Interviewer: The target is a bacterial KTSC domain-containing protein: MERQPVNSTNLISVGYDEDSSTLEVEFKTGVYRYYNVPAFEYERLMAANSHGVYFNANIRDNYPSERA

The starting antibody Fv, numbered sequentially along each chain, is: VH: EVQLVQSGAEVKKPGESLKISCKGSGYTFEYYYIGWVRQMPGKGLEWMGIIEPYNSKTRYSPSFQGQVTISADKSITTAYLQWSSLKASDTAMYYCARASGSGSYILAYWGQGTLVTVSS VL: DIVMTQTPLSSPVTLGQPASISCRSSQSHVDSRLNTWLSWLQQRPGQPPRLLIYKASNRFSGVPDRFSGSGAGTDFTLKISRVEAEDVGVYYCMQTLQLPTTFGGGTKVEIK

Backbone model:
């Protein structure tokens, strides 16, 4: 999965695979996969003024995840 | 208020095709997964599959892959379940359900069900 | 596929008394964030299923506080503290950690 860099204090890069509905987020501490993420959620994350604030409010605890 | 209204009961013969519908209202249709669940007479619940209406992506239970087609038309906020050739063993109640916003596959809001009867 | 096993198959209960329903999973439902993806559904006679509990212990909107969920890992319990006549029906556990989504076989609660 290809990730794109983001300008955030906590998130380094973000990738999304629409076919598997999988979001991949690189943090300073490692890379995590978030499963079952709909395409609109990814689009809203990437359009948000703060990627970190959006992620923590809407994604972090709302989808199953694992360390990649 | 979130509502899912399904099409009416169907009586069919083996070999016939069928497409049943699930119309969502009271929310932004394309933002939430819609799942389909079968309940055979006197039996439990079986997950058939799920669709993301935003992009029409589907995921099927292995038991139903190739047996049915799940689709959606977001312009009329409607999801569909269809068979190309019905069997008597398809006799069941079919539910559509919308995922919760916070847990995307958690089936939170349910339609009233569509009874499909297939007999010769 | 994750297999969900419910016990008992039938739970006759006297009005006003507690009921307890168990669900066991072939795999843990806890993700790396320690969230638990186990839910409980109620299906009253002749009605569609209704979500009661999500993420093991959270009551869904409009669900009375006599319903409670507990458990972690592979063993989960739904409790009804004081069974009312409207609680008659079949209860299913549902896992949404991974596809395909799977249900327990159901537990029928009935008034004796």
């Amino acid at each position: 999965m290809e990730r794109q860099p983001v300008n955030s204090t906590n998130l380094i890069s973000v990738g999304y695979d629409e076919d598997s509905s999988t979001l991949e987020v690189e943090f300073k501490t490692g890379v995590y996969r978030y499963y079952n993420v709909p395409a609109f959620e990814y689009e809203r994350l990437m359009a948000a003024n703060s990627h970190g604030v959006y992620f923590n409010a809407n994604i972090r605890d709302n989808y199953p995840s694992e360390r990649a | 208020e979130v509502q899912l209204v399904q099409s009416g009961a169907e009586v069919k013969k083996p070999g016939e095709s069928l497409k049943i519908s699930c119309k969502g209202s009271g929310y932004t249709f394309e933002y939430y997964y819609i799942g389909w669940v079968r309940q055979m007479p006197g039996k439990g619940l079986e997950w058939m599959g799920i669709i993301e209406p935003y992009n029409s992506k589907t995921r099927y239970s292995p038991s139903f892959q190739g047996q049915v087609t799940i689709s959606a038309d977001k312009s009329i906020t409607t999801a569909y379940l269809q068979w190309s050739s019905l069997k008597a063993s398809d006799t069941a109640m079919y539910y559509c359900a919308r995922a919760s916003g916070s847990g995307s596959y958690i089936l939170a809001y349910w339609g009233q069900g569509t009874l499909v009867t297939v007999s010769s | 596929d994750i297999v969900m096993t419910q016990t008992p198959l039938s739970s006759p209960v006297t009005l006003g008394q507690p009921a307890s329903i168990s669900c066991r999973s072939s795999q843990s439902h806890v993700d790396s964030r320690l969230n638990t993806w186990l839910s409980w559904l109620q299906q009253r006679p002749g009605q569609p299923p209704r979500l009661l509990i999500y993420k093991a212990s959270n009551r869904f909107s409009g669900v009375p506080d006599r319903f409670s969920g507990s458990g972690a890992g592979t063993d989960f319990t739904l409790k009804i503290s004081r069974v009312e006549a409207e609680d008659v029906g079949v209860y299913y556990c549902m896992q949404t950690l991974q596809l395909p989504t799977t249900f327990g076989g159901g537990t029928k609660v009935e008034i004796k």

Designer: All structures and binding effects here are computed predictions, not experimental measurements.

Interviewer: Does the variant with VH p.Tyr105His and VL p.Trp37Gln bind better or worse than the start?

Designer: Worse; predicted binding drops. In the start, Tyr105 in CDR-H3 hydrogen-bonds to target Asn36, and Trp37 in CDR-L1 lies against target Asn62, Tyr63 and Pro64. The variant has no reliable pose, perhaps because smaller, polar side chains cover those surfaces poorly. The start remains the current lead.

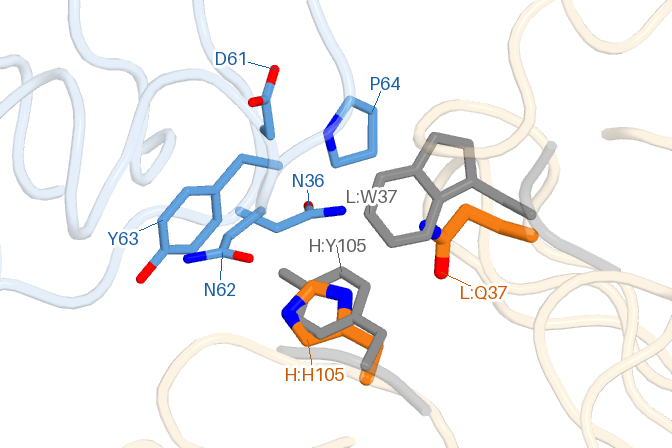
VL p.Trp37Gln and VH p.Tyr105His, with old side chains gray, new ones orange, and target Asn36 and Asp61 to Pro64 blue. Dashes in these pictures mark polar contacts in a single prediction; only those that persist from model to model count as bonds in the text.

Interviewer: Does pairing VH p.Tyr33Phe with VH p.Glu52Leu favour or disfavour binding?

Designer: Neither, by prediction, so the current lead stays. In CDR-H1, Phe33 lacks the hydroxyl to bond with the target's Asn36 backbone. In CDR-H2, Leu52 gives up a bond to the target's Ala39 backbone but keeps Pro38 and reaches Phe40. That nonpolar contact may offset the lost bonds and other losses at target Glu18, Asp19 and Glu43.

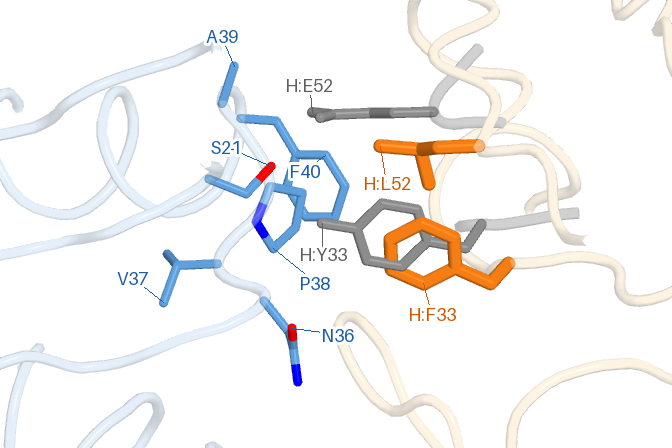
VH p.Glu52Leu and p.Tyr33Phe beside target Asn36 to Phe40.

Interviewer: Is VH p.Asn55Tyr with VL p.Asn35Arg predicted to bind more strongly?

Designer: No, it appears weaker. Asn55 in CDR-H2 hydrogen-bonds to target Glu18, while Asn35 in CDR-L1 grazes target Asp61. The bulkier replacements may not fit, though their placement is uncertain.

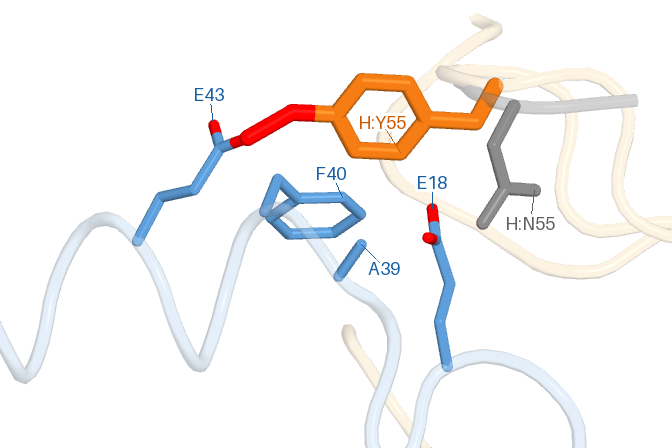
VH p.Asn55Tyr near target Glu18, Ala39, Phe40 and Glu43.

Interviewer: Suppose I order VH p.Lys57Gly with VH p.Arg59Leu. Better or worse?

Designer: Worse; modelled binding falls. In CDR-H2, Lys57 rests against target Asp19, and Arg59 brushes target Ser20. The new pose is unresolved, but removing two positive charges beside an acidic loop is a plausible cost.

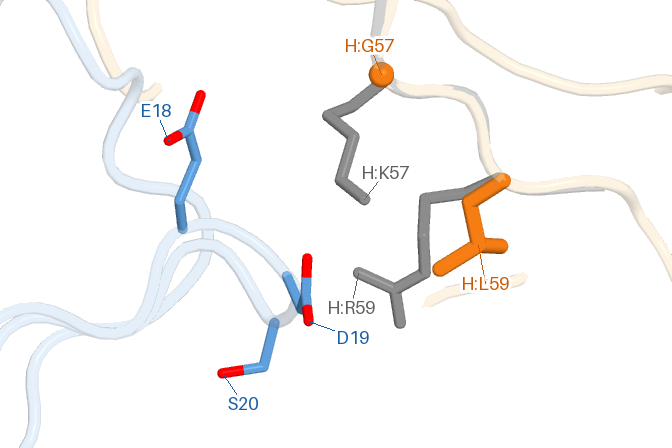
VH p.Lys57Gly and p.Arg59Leu laid onto the earlier pose, by target Glu18, Asp19 and Ser20.

Interviewer: Comment on VH p.Tyr31Leu with VL p.Trp37Phe.

Designer: The pair disfavours predicted binding. Tyr31 in CDR-H1 meets target Phe40, and Trp37 covers target Asn62 to Pro64. Both replacements stay hydrophobic, so size or shape may matter, although there is no dependable pose to check.

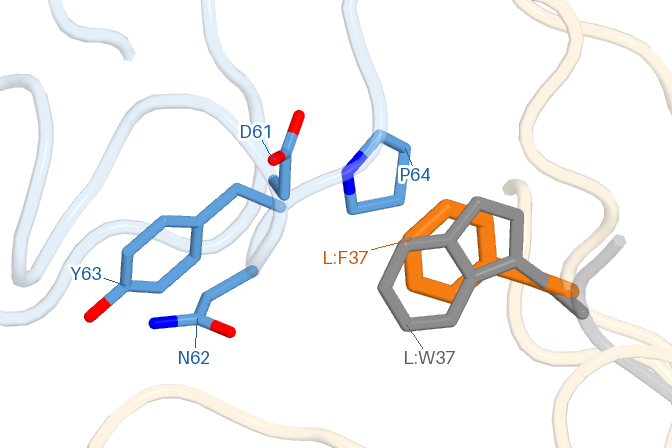
VL p.Trp37Phe beside target Asp61 to Pro64.

Interviewer: Is VH p.Gly101Glu with VL p.Ser32Gly expected to bind more strongly?

Designer: Yes, it appears stronger, and becomes the current lead. Glu101 in CDR-H3 just reaches target Asn62, where glycine has no stable contact. In CDR-L1, Gly32 loses serine's hydrogen bonds to target Ser65 and its contact with Glu66 in this model. These contacts don't explain the gain.

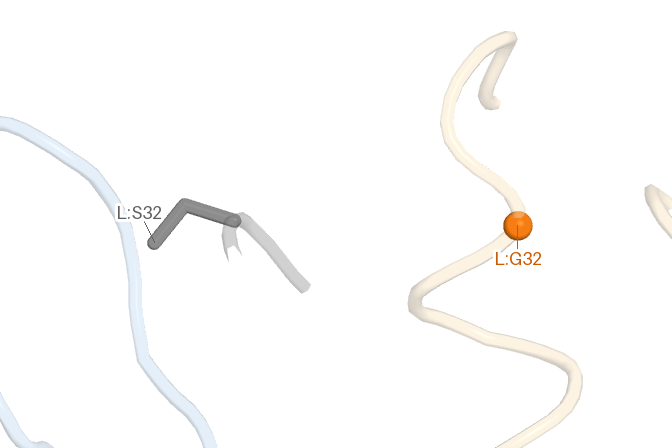
VL p.Ser32Gly, with the old binder laid onto the new pose and no target residue close enough to draw.

Interviewer: Against that lead, is VH p.Tyr31Ile with VH p.Tyr54Leu better or worse?

Designer: Far worse; computed binding drops sharply. Tyr31 now touches target Phe40 and Arg44, while Tyr54 in CDR-H2 covers target Ala39 and Phe40 and hydrogen-bonds to Glu43. The variant cannot be placed reliably. Aliphatic side chains lack the rings and hydroxyls that seem to suit this helix.

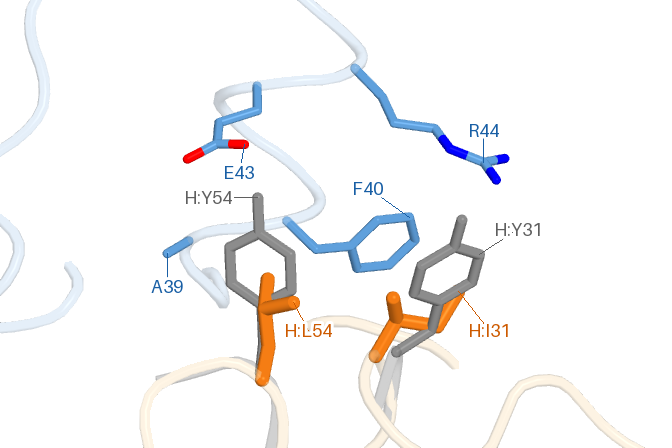
VH p.Tyr54Leu and p.Tyr31Ile laid onto the earlier pose, by target Ala39, Phe40, Glu43 and Arg44.

Interviewer: Does VH p.Arg59Ser with VL p.Trp37Arg favour or disfavour binding?

Designer: It strongly disfavours predicted binding. In the current lead, Arg59 bonds to the target's Asp19 backbone, and Trp37 sits on target Asn62 to Pro64. No clear pose emerges, but flexible, charged arginine is probably a poor substitute for a flat indole.

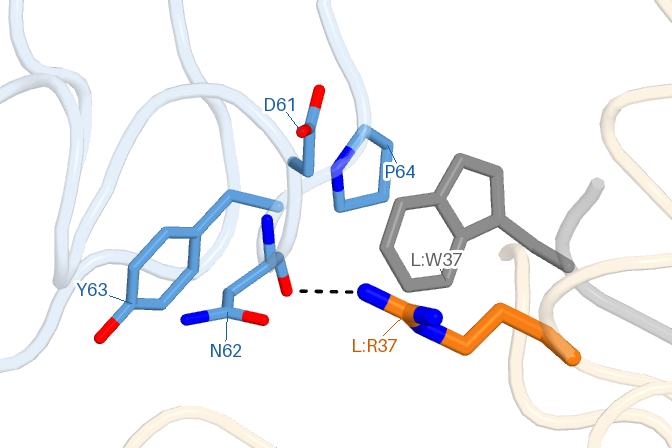
VL p.Trp37Arg beside target Asp61 to Pro64.

Interviewer: Are VH p.Tyr31Phe, p.Tyr33Phe and p.Arg59Ser together predicted to strengthen binding?

Designer: No, it appears much weaker. Tyr31 contacts target Phe40 and Arg44, Tyr33 target Pro38, and Arg59 the target's Asp19 backbone. The rings survive, so the hydroxyls or arginine's reach may matter. With three substitutions and an uncertain pose, I can't say which.

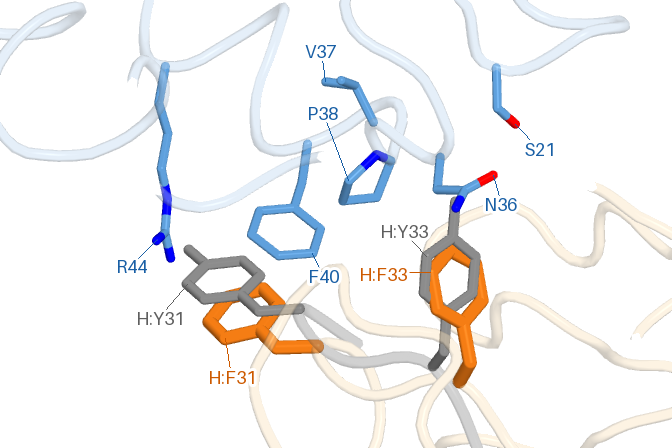
VH p.Tyr31Phe and p.Tyr33Phe near target Asn36, Pro38, Phe40 and Arg44.

Interviewer: Would VH p.Glu52Val, VH p.Tyr54Asn and VL p.Lys55His make a better or worse order?

Designer: Far worse; expected binding falls steeply. Glu52 bonds to the target's Ala39 backbone, Tyr54 to its Glu43, and Lys55 in CDR-L2 to its Asp61 backbone. Valine's side chain cannot hydrogen-bond, and the other two may fall short, though their positions are unresolved.

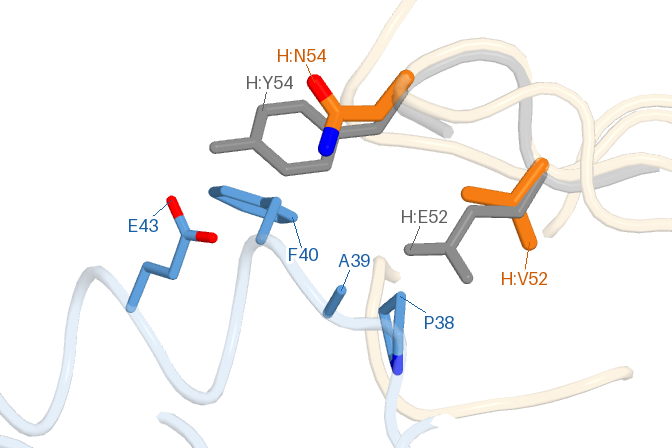
VH p.Glu52Val and p.Tyr54Asn laid onto the earlier pose, by target Pro38, Ala39, Phe40 and Glu43.

Interviewer: Comment on VH p.Glu52Phe, VH p.Gly103Ser and VL p.Leu97His.

Designer: They heavily disfavour modelled binding. Glu52 holds target Pro38 and Ala39, whereas Gly103 in CDR-H3 only skims target Asn62, and Leu97 in CDR-L3 target Asn36 and Pro64. Phenylalanine might crowd the start of the helix, but no trustworthy pose confirms that.

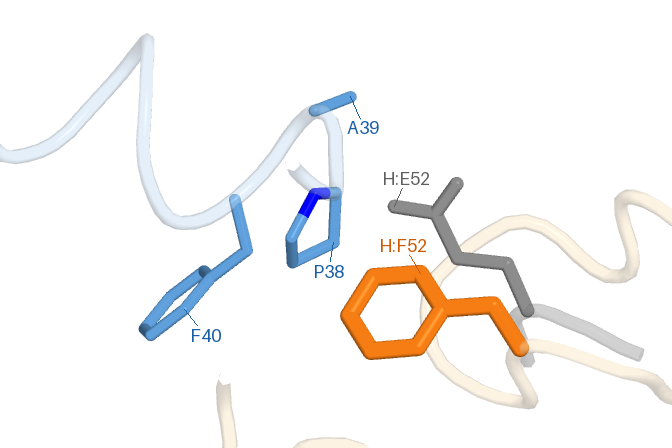
VH p.Glu52Phe beside target Pro38, Ala39 and Phe40.

Interviewer: Is VH p.Tyr105Leu with VL p.Arg33Asn predicted to bind more strongly?

Designer: Yes, it appears much stronger, and is now the current lead. Leu105 keeps tyrosine's contact with target Asn36. In CDR-L1, Asn33 trades arginine's contact with target Ser65 for a hydrogen bond to the target's Arg60 backbone, and VL Asn35 gains one to target Asp61. A short, neutral amide may settle more easily beside that positive arginine, though either substitution could contribute.

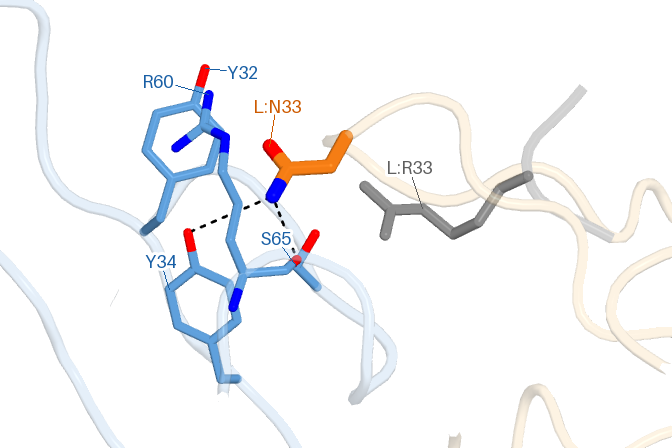
VL p.Arg33Asn, with the old binder laid onto the new pose, near target Tyr32, Tyr34, Arg60 and Ser65.

Interviewer: From there, is VH p.Leu105Arg with VL p.Gly32Ser better or worse?

Designer: Far worse; predicted binding drops sharply. Arg105 adds a hydrogen bond to target Asn36. Gly32 by now shares a backbone bond with target Ser65; serine keeps it, adds bonds to target Ser65 and Glu66, and touches target Tyr32. The added contacts don't explain the loss, though burying polar groups can cost more than their bonds repay.

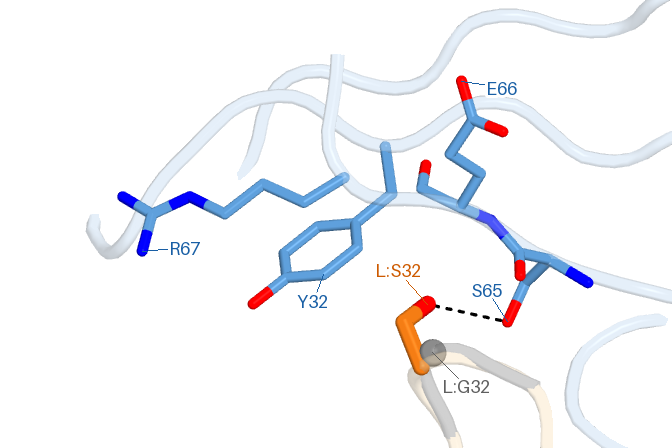
VL p.Gly32Ser beside target Tyr32, Ser65, Glu66 and Arg67.

Interviewer: Does VH p.Tyr31Val with VL p.Lys55Tyr favour or disfavour binding?

Designer: It greatly disfavours computed binding. Valine probably cannot span target Phe40 and Arg44 as Tyr31 does, and a rigid tyrosine may miss lysine's bond to the target's Asp61 backbone. The variant's own contacts are uncertain.

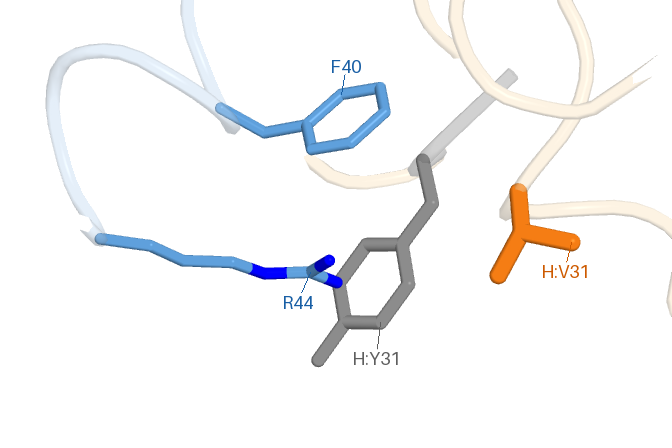
VH p.Tyr31Val beside target Phe40 and Arg44.

Interviewer: Is stronger binding predicted for the trial combining VH p.Glu30Ala, VH p.Leu105Asn and VL p.His29Leu?

Designer: Yes, it appears stronger, making this the current lead. Ala30 in CDR-H1 loses a glancing contact with target Phe40, and position 29 in CDR-L1 has no lasting contact either way. Asn105 touches target Asn36 more lightly than leucine, while VL Leu99 in CDR-L3 now rests against that residue. The benefit may be indirect, perhaps through loop shape.

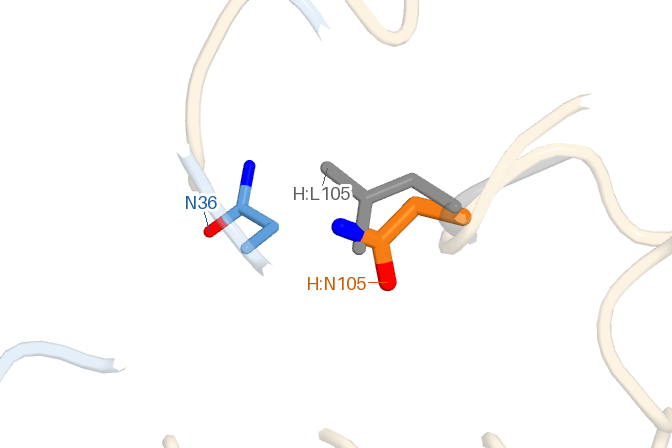
VH p.Leu105Asn beside target Asn36.

Interviewer: I'm considering VH p.Tyr31Leu, VH p.Glu52Phe and VL p.Asn35Arg. Better or worse?

Designer: Far worse; modelled binding falls markedly. Leu31 still meets target Phe40. Arg35 replaces a hydrogen bond to target Asp61 with a salt bridge and also bonds to target Arg60 and Ser65. But Phe52 loses glutamate's bonds to the target's Ala39 and Phe40 backbone, and VH Tyr33, Tyr54 and Asn55 lose contacts with target Asn36, Glu43 and Glu18, respectively. The VH losses plausibly outweigh the VL gains.

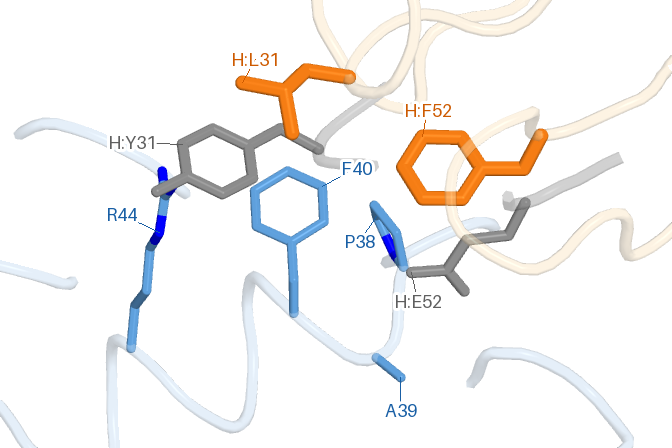
VH p.Glu52Phe and p.Tyr31Leu near target Pro38, Ala39, Phe40 and Arg44.

Interviewer: Which design is best overall?

Designer: The one carrying VH p.Glu30Ala, p.Gly101Glu and p.Tyr105Asn with VL p.His29Leu, p.Ser32Gly and p.Arg33Asn. It is predicted to bind far better than the start, with a confidently modelled interface: VH: EVQLVQSGAEVKKPGESLKISCKGSGYTFAYYYIGWVRQMPGKGLEWMGIIEPYNSKTRYSPSFQGQVTISADKSITTAYLQWSSLKASDTAMYYCARASESGSNILAYWGQGTLVTVSS VL: DIVMTQTPLSSPVTLGQPASISCRSSQSLVDGNLNTWLSWLQQRPGQPPRLLIYKASNRFSGVPDRFSGSGAGTDFTLKISRVEAEDVGVYYCMQTLQLPTTFGGGTKVEIK

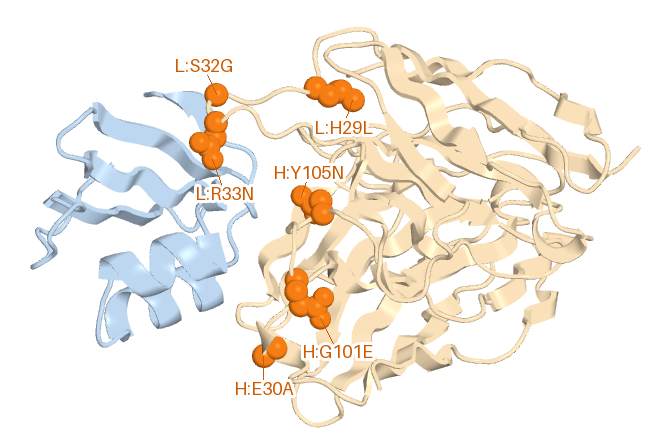
The final complex, with the target pale blue, the binder pale orange and side chains that differ from the start as orange spheres.

Interviewer: What does this target want from a binder?

Designer: On VH, the predictions favour tyrosines at 31 and 54 against the target helix around Phe40, and Glu52 accepting backbone hydrogen bonds where that helix begins. VH Tyr33 and Ser104 bond to the target's Asn36 backbone, while polar Asn55 and positive Lys57 meet target Glu18 and Asp19. Leucine or asparagine suits VH 105.

On VL, they favour the broad ring of Trp37 across target Asp61 to Pro64, and glycine at 32. Around these, Asp31, Asn33, Asn35 and Lys55 hydrogen-bond to the target's Arg60 to Ser65 stretch, largely through its backbone.

Because the substitutions come in groups, individual effects remain inferences. Still, the predictions argue against replacing VH Tyr31, Tyr54 or Arg59, or VL Trp37 or Lys55, and against arginine at VH 105 or VL 33, 35 and 37. At VH 52, leucine appears tolerated, whereas valine and phenylalanine occur only in variants predicted to be much weaker.